The target is N-alpha-acetyltransferase 60 from an alphaproteobacterium. Its binding site spans helices, strands and loops, mixing hydrophobic and charged side chains.

Target sequence: MTRTSVRVEPATIASKDLLAALHGEIFTSEEQVWNAGSFANLMAMPGMLAWLAVDIQADEDLPVGLALTRFSGDEGEIMTIGVVPTARRGGVAAGLLGEITDHADRSDAGLFLEVAAENDPAIQLYLAHDFTEVGRRKNYYKRRNGDRVDALVLKRNPSGS

The starting binder has 90 residues: SREDAEEFFENFDFEEIFGFGDGDDMPEDPQQLRILDQFIRLLLEYFPDELSEEDRRDRADILEHGTPAARKRFGHMREFEDFARSIARR

Predicted starting complex, target first:
């Protein structure tokens, strides 16, 4: 018997169409959706890494999540992280975050990110991975209904040496 | 490398990411804002001598205050595009 097993791996430019399809499935209602050209453009930026989460099943591998990070010197940003609706709450986001934080530690890099102040599930996930709140940007994000929400700035220091 | 960053800015399609079509207002979308921040960080990383004290101050305002500060400094994404390309060509 197998509960879903997730493999997290860096993506290459060859995956741009897959990344675009996942992005559109993940961010359907609140954020801008990017196409394959967008991903090709972004992945050309020095320091940019894209990440795929793949659900390893008995008869097929199923891509279920993505992330986008940029590392510069001793600091990285998690710019996008998301999981398709049907795979949420199965540990996929934690798996993505775990591989990203492992990468940051191997590079002796801190991490930061911005998250909507009302996104309690994401905030709890980040706190559980040693992020702490270091800032707040008032009315930073605009919802589709016109309301604005604060963004929290969370930061994680590199693990030991 | 600096050369890789120069090539990146030369070839980057700002309209593909920021959507200049029906409006080139500074982004309010969370993902676009994070990308804008990383463009500014890329400029600081690879072109530090090309940035004036005023440019560095403007970047700090944008990162701290978001869209209102970006609108005040640049007005529109096309103006940011021109700024970034001019810095990378220096």

All structures and outcomes here come from computation, not experiment. Each variant mutates the best binder design so far and is compared with it.

## Positions 13 and 45

Loop residue Asp13 grazes target Asn41, while Glu45, in helix 3, salt-bridges target Arg70 and hydrogen-bonds to target Ser72. Is leucine in place of Asp13, with threonine in place of Glu45, predicted to be beneficial, detrimental or neutral?

Result: Strongly detrimental. No reliable pose emerges. Losing the salt bridge may matter, though either mutation could be responsible.

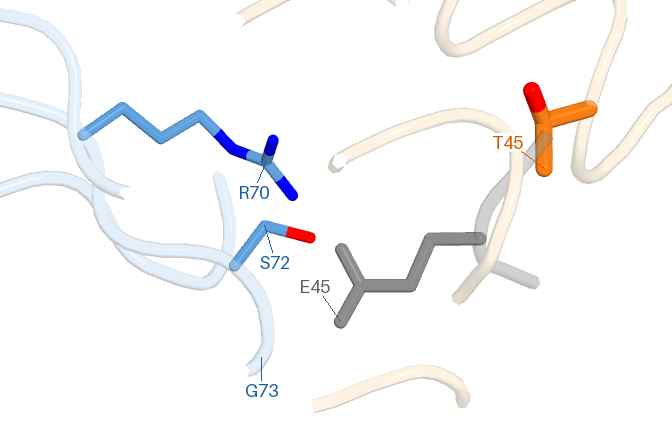
Threonine (orange) replaces Glu45 (gray) near target Arg70, Ser72 and Gly73 (blue), overlaid on the earlier pose. Here and below, any dashes link polar atoms that lie close in one sampled model; some don't hold up in repeat predictions, and the text doesn't count them.

## Position 37

Asp37, in helix 3, lies near the similarly charged target Glu77. Does glutamate in place of Asp37 help or harm the modelled complex?

Result: It helps, and is carried forward. Although near target Glu77 and Glu114, the longer side chain reaches target Arg137 for a salt bridge and Tyr140 for a hydrogen bond, which probably explains the gain.

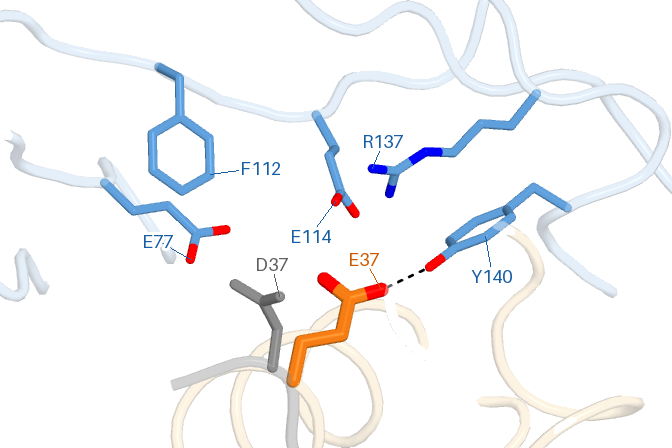
Glutamate replaces Asp37 near target Glu77, Glu114, Arg137 and Tyr140.

## Positions 17 and 41

Ile17, in helix 2, rests against target Ser38 and Leu42; Arg41, in helix 3, meets target Phe112 near Arg137. How does leucine in place of Ile17, with lysine in place of Arg41, change predicted binding?

Result: It stays about the same, and neither is kept. Leu17 contacts target Trp34 and Leu42, while Lys41 trades the aromatic contact for a salt bridge to target Glu77. Gains and losses may cancel.

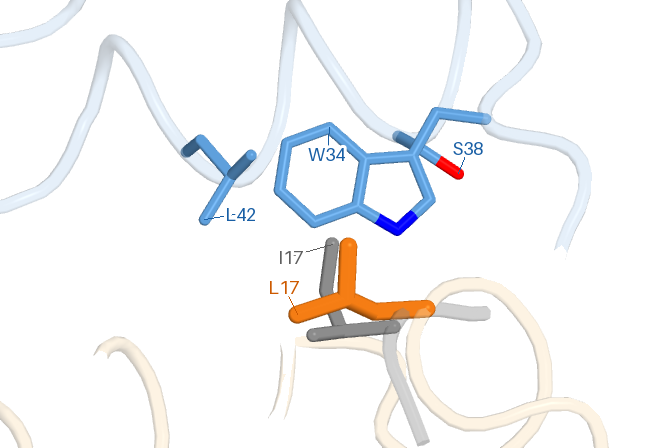
Leucine replaces Ile17 near target Trp34, Ser38 and Leu42.

## Positions 12 and 16

Loop residue Phe12 touches target Asn41; Glu16, in helix 2, hydrogen-bonds to target Asn35 and Ser38. Which predicted label fits isoleucine in place of Phe12 with leucine in place of Glu16: beneficial, detrimental or neutral?

Result: Detrimental. Ile12 still touches target Asn41 and Leu16 lies against target Gly37 and Ser38, but the hydrogen bonds disappear, a plausible cost.

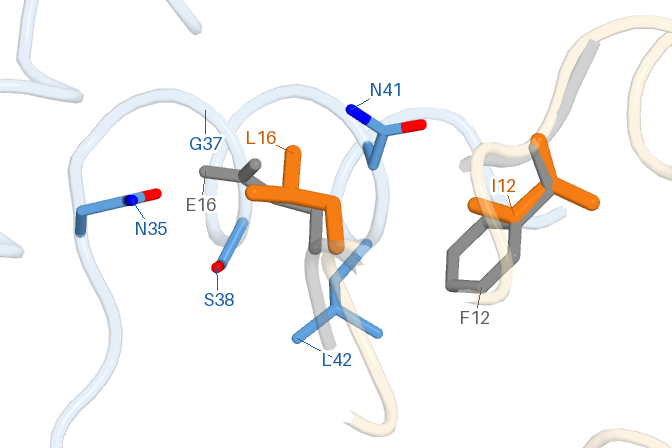
Isoleucine replaces Phe12 and leucine replaces Glu16 near target Asn35, Ser38 and Asn41.

## Positions 39 and 86

Phe39, in helix 3, leans on target Met45; Ser86, in helix 6, makes no lasting target contact. Is methionine in place of Phe39, with aspartate in place of Ser86, predicted to harm or help?

Result: It helps, and both are kept. Met39 only brushes target Met45, and Asp86 stays off the interface. The two chains' Gln32 residues gain a hydrogen bond, but binder Glu37 loses its salt bridge. The contacts offer no clear explanation.

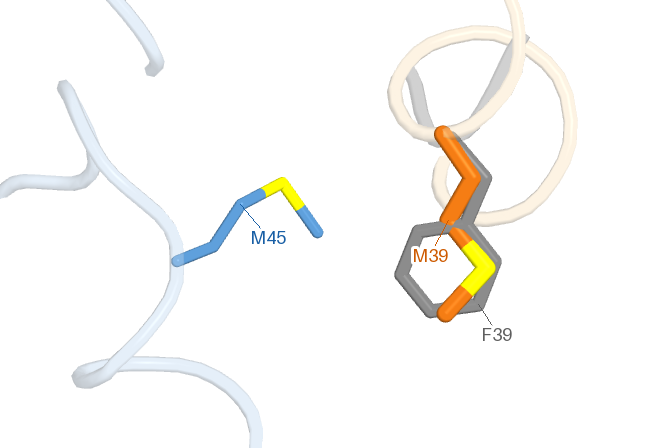
Methionine replaces Phe39 beside target Met45.

## Positions 11 and 12

Asn11, in helix 1, grazes target Asn41, and Phe12 now contacts target Asn41 and Leu42. What does methionine in place of Asn11, with tyrosine in place of Phe12, do to predicted binding?

Result: It erodes it sharply, leaving the pose uncertain. Tyrosine's hydroxyl may be awkward to bury, though methionine could also be responsible.

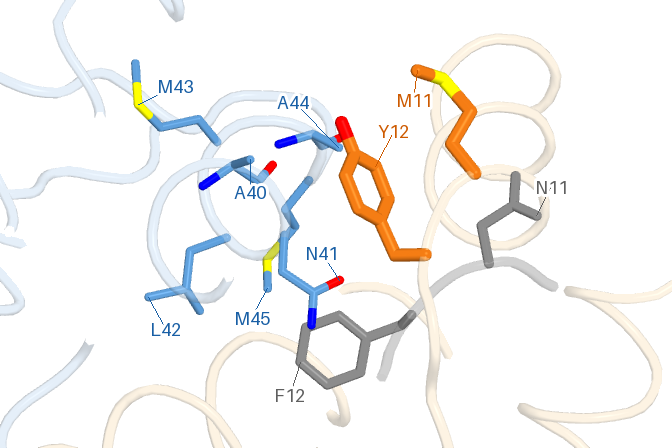
Methionine replaces Asn11 and tyrosine replaces Phe12 near target Asn41 and Leu42, overlaid on the earlier pose.

## Position 34

Arg34, in helix 3, lies against target Met79 and hydrogen-bonds to target Tyr141 and the backbones of Met79 and Glu114. Is tyrosine in place of Arg34 computed to be beneficial, detrimental or neutral?

Result: Strongly detrimental. Tyrosine keeps most contacts but loses the bond to the target Met79 backbone. Removing positive charge near target Glu77 and Glu114 probably matters too.

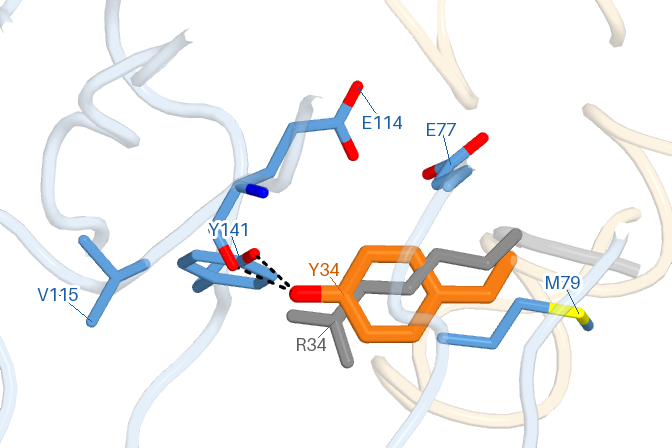
Tyrosine replaces Arg34 among target Glu77, Met79, Glu114 and Tyr141.

## Positions 16 and 34

Glu16 hydrogen-bonds to target Asn35 and Ser38, and Arg34 engages target Met79, Glu114 and Tyr141. Does serine in place of Glu16, with tyrosine in place of Arg34, help or harm the predicted complex?

Result: It harms it, though less than tyrosine alone. Ser16 bonds to target Asn41 instead, and Tyr34 also leans on target Tyr141. The missing arginine remains a likely cause.

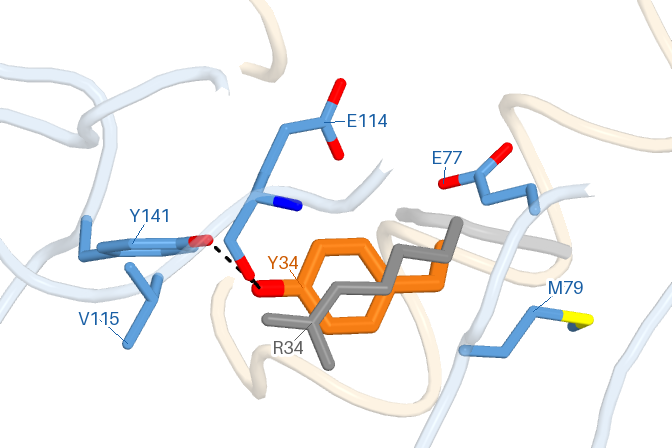
Tyrosine replaces Arg34 near target Met79, Glu114 and Tyr141.

## Positions 13 and 45 again

Asp13 now makes a backbone hydrogen bond with target Asn41, and Glu45 pairs with target Arg70 and Ser72. How does glutamate in place of Asp13, with isoleucine in place of Glu45, alter expected binding?

Result: It weakens it. Glu13 and Ile45 merely skim target Asn41 and Ser72, respectively. Both variants lacking Glu45 suffer, suggesting its charge matters, although both also change position 13.

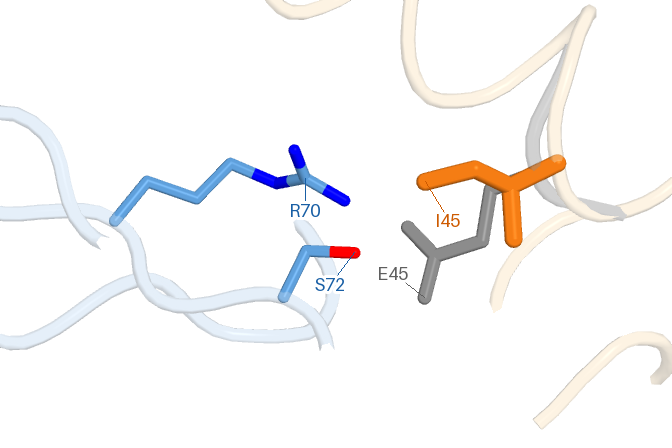
Isoleucine replaces Glu45 near target Arg70 and Ser72.

## Positions 17 and 64

Ile17 nestles against target Trp34, Ser38, Asn41 and Leu42; Glu64, in helix 4, grazes target Arg137 and Tyr140. Would the prediction label phenylalanine in place of Ile17, with tyrosine in place of Glu64, beneficial, detrimental or neutral?

Result: Strongly detrimental. Phe17 loses target Asn41, Tyr64 makes no lasting contact, and binder Phe8 leaves target Ala44 and Pro46. The bulkier ring at 17 may displace neighbouring binder residues, but its effect is not isolated.

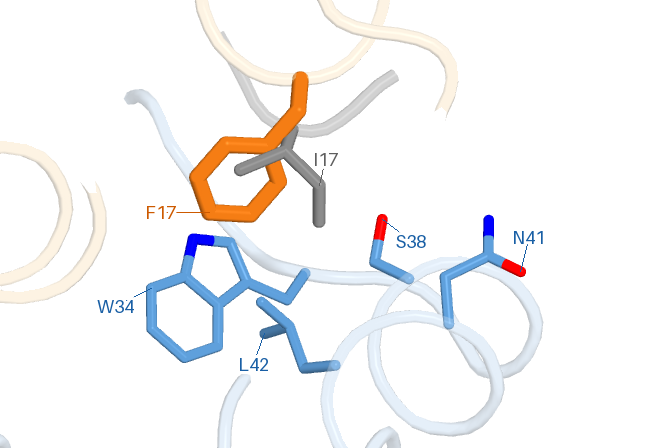
Phenylalanine replaces Ile17 among target Trp34, Ser38, Asn41 and Leu42.

## Position 34 again

Arg34 hydrogen-bonds to target Met79, Glu114 and Tyr141. Is phenylalanine in place of Arg34 harmful or helpful to the modelled complex?

Result: Harmful. The ring settles against target Met48, Glu77, Ile78 and Met79 without those bonds, and binder Gln31 loses its bond to target Thr80. As with tyrosine, an uncharged ring seems a poor substitute near acidic residues.

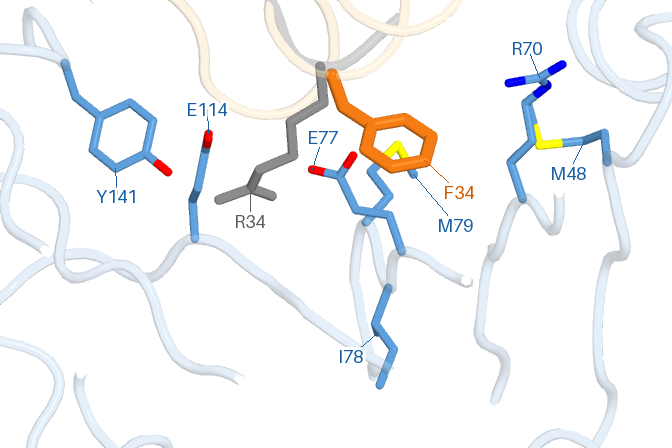
Phenylalanine replaces Arg34 near target Met48, Glu77, Ile78 and Met79.

## Positions 39 and 42

In helix 3, Met39 brushes target Met45, and Leu42 sits against target Pro46 and Arg70. How is glutamate in place of Met39, with tyrosine in place of Leu42, predicted to change binding?

Result: It erodes it severely, and no dependable pose is found. A charge beside hydrophobic target Met45, crowding by tyrosine, or both may be responsible.

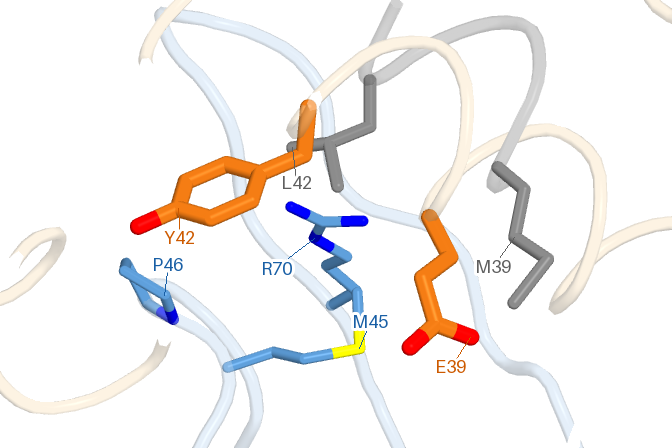
Glutamate replaces Met39 and tyrosine replaces Leu42 near target Met45, Pro46 and Arg70.

## Positions 33 and 76

Leu33, in helix 3, touches target Tyr140; loop residue His76 has no consistent target contact. Is glutamine in place of Leu33, with lysine in place of His76, predicted to be beneficial, detrimental or neutral?

Result: Beneficial, and both are kept. Gln33 retains the contact and Lys76 makes none. Binder Arg34 exchanges hydrogen bonds for salt bridges to target Glu77 and Glu114, which may explain the gain, though neither mutation can be credited alone.

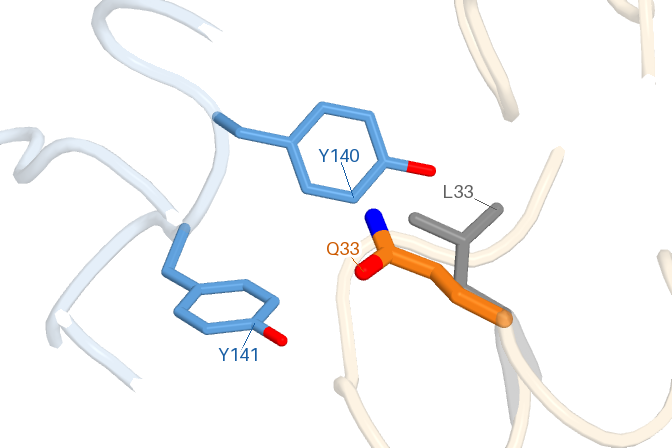
Glutamine replaces Leu33 beside target Tyr140 and Tyr141.

## Positions 33 and 63

Gln33 rests on target Tyr140; Leu63, in helix 4, makes a backbone hydrogen bond with target Arg137. Does asparagine in place of both Gln33 and Leu63 help or harm the computed complex?

Result: It harms it greatly. Asn63 keeps the bond, but the shorter Asn33 scarcely reaches target Tyr140, and binder Arg34 loses its salt bridge to target Glu77. Either loss could contribute.

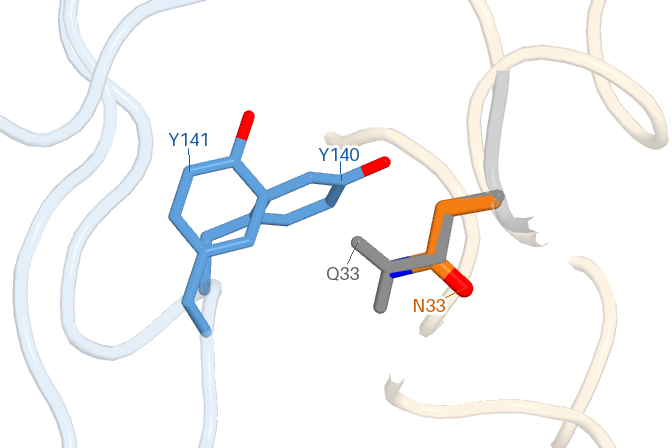
Asparagine replaces Gln33 near target Tyr140 and Tyr141.

## Positions 31 and 63

Gln31, in helix 3, hydrogen-bonds to target His23 and Thr80 beside Phe27 and Trp34; Leu63 bonds to target Arg137. What does phenylalanine in place of Gln31, with aspartate in place of Leu63, do to predicted binding?

Result: It weakens it sharply. Phe31 finds hydrophobic partners, including target Leu68 and Met79, but forms neither hydrogen bond, and Asp63 loses its own. These polar losses probably outweigh the new packing.

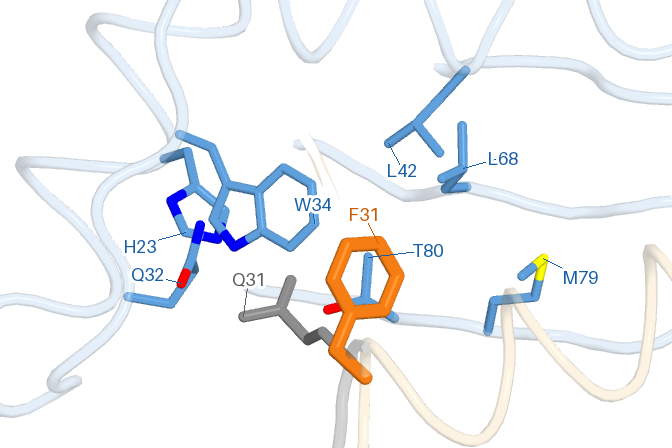
Phenylalanine replaces Gln31 among target His23, Trp34, Leu68, Met79 and Thr80.

## Position 16

Glu16 lies against target Gly37 and hydrogen-bonds to target Ser38. Is asparagine in place of Glu16 expected to be beneficial, detrimental or neutral?

Result: Roughly neutral, and it is not kept. Asn16 bonds to target Asn35, Ser38 and Asn41, suggesting that hydrogen bonding can suffice here without charge.

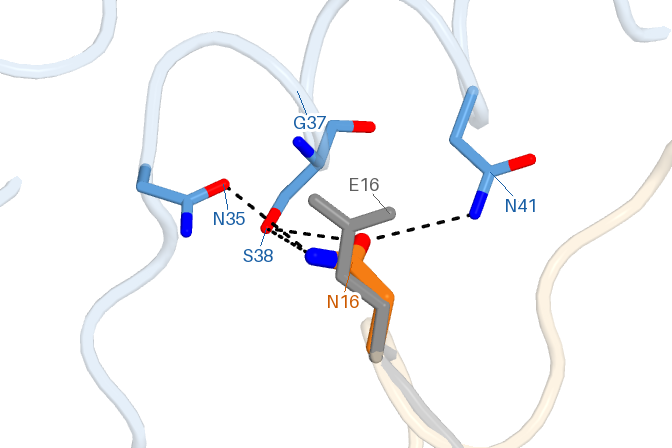
Asparagine replaces Glu16 near target Asn35, Gly37, Ser38 and Asn41.

## What the target wants

The best design overall carries Gln33, Glu37, Met39, Lys76 and Asp86. It is predicted to bind far better than the start, with a confidently modelled interface.

Final sequence: SREDAEEFFENFDFEEIFGFGDGDDMPEDPQQQRILEQMIRLLLEYFPDELSEEDRRDRADILEHGTPAARKRFGKMREFEDFARDIARR

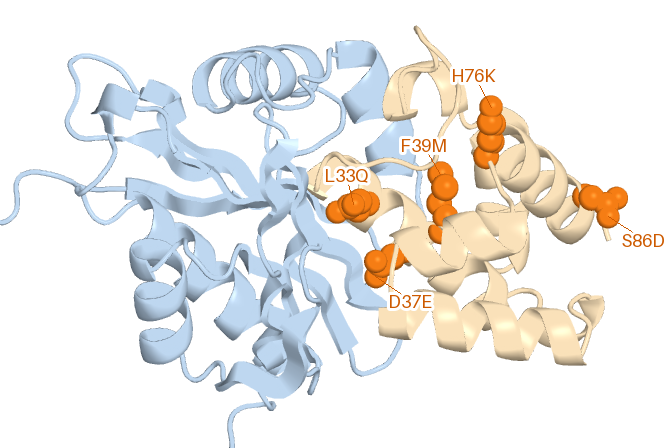
The final complex shows the target in pale blue, the binder in pale orange and changed side chains as orange spheres.

The predictions favor a binder whose helix 3 matches the target's polar groups. The clearest evidence supports arginine at 34, facing target Glu77 and Glu114, and glutamate at 37, reaching target Arg137 and Tyr140. Paired mutations more tentatively support Gln31 for target His23 and Thr80, Gln33 against target Tyr140, and Glu45 for target Arg70. Binder Gln38, never varied, hydrogen-bonds to target Arg70 and Glu77.

Binder Phe8, Phe12, Ile17, Ile35 and Leu42 supply hydrophobic packing around target Trp34, Leu42, Met45, Pro46 and Met79. Position 16 appears to suit a hydrogen-bonding side chain, either glutamate or asparagine.

The predictions argue against aromatic rings at 34. Less certainly, they disfavor added bulk at 12, 17, 31 or 42, negative charge at 39, removing the charge at 45, and small polar residues at 63.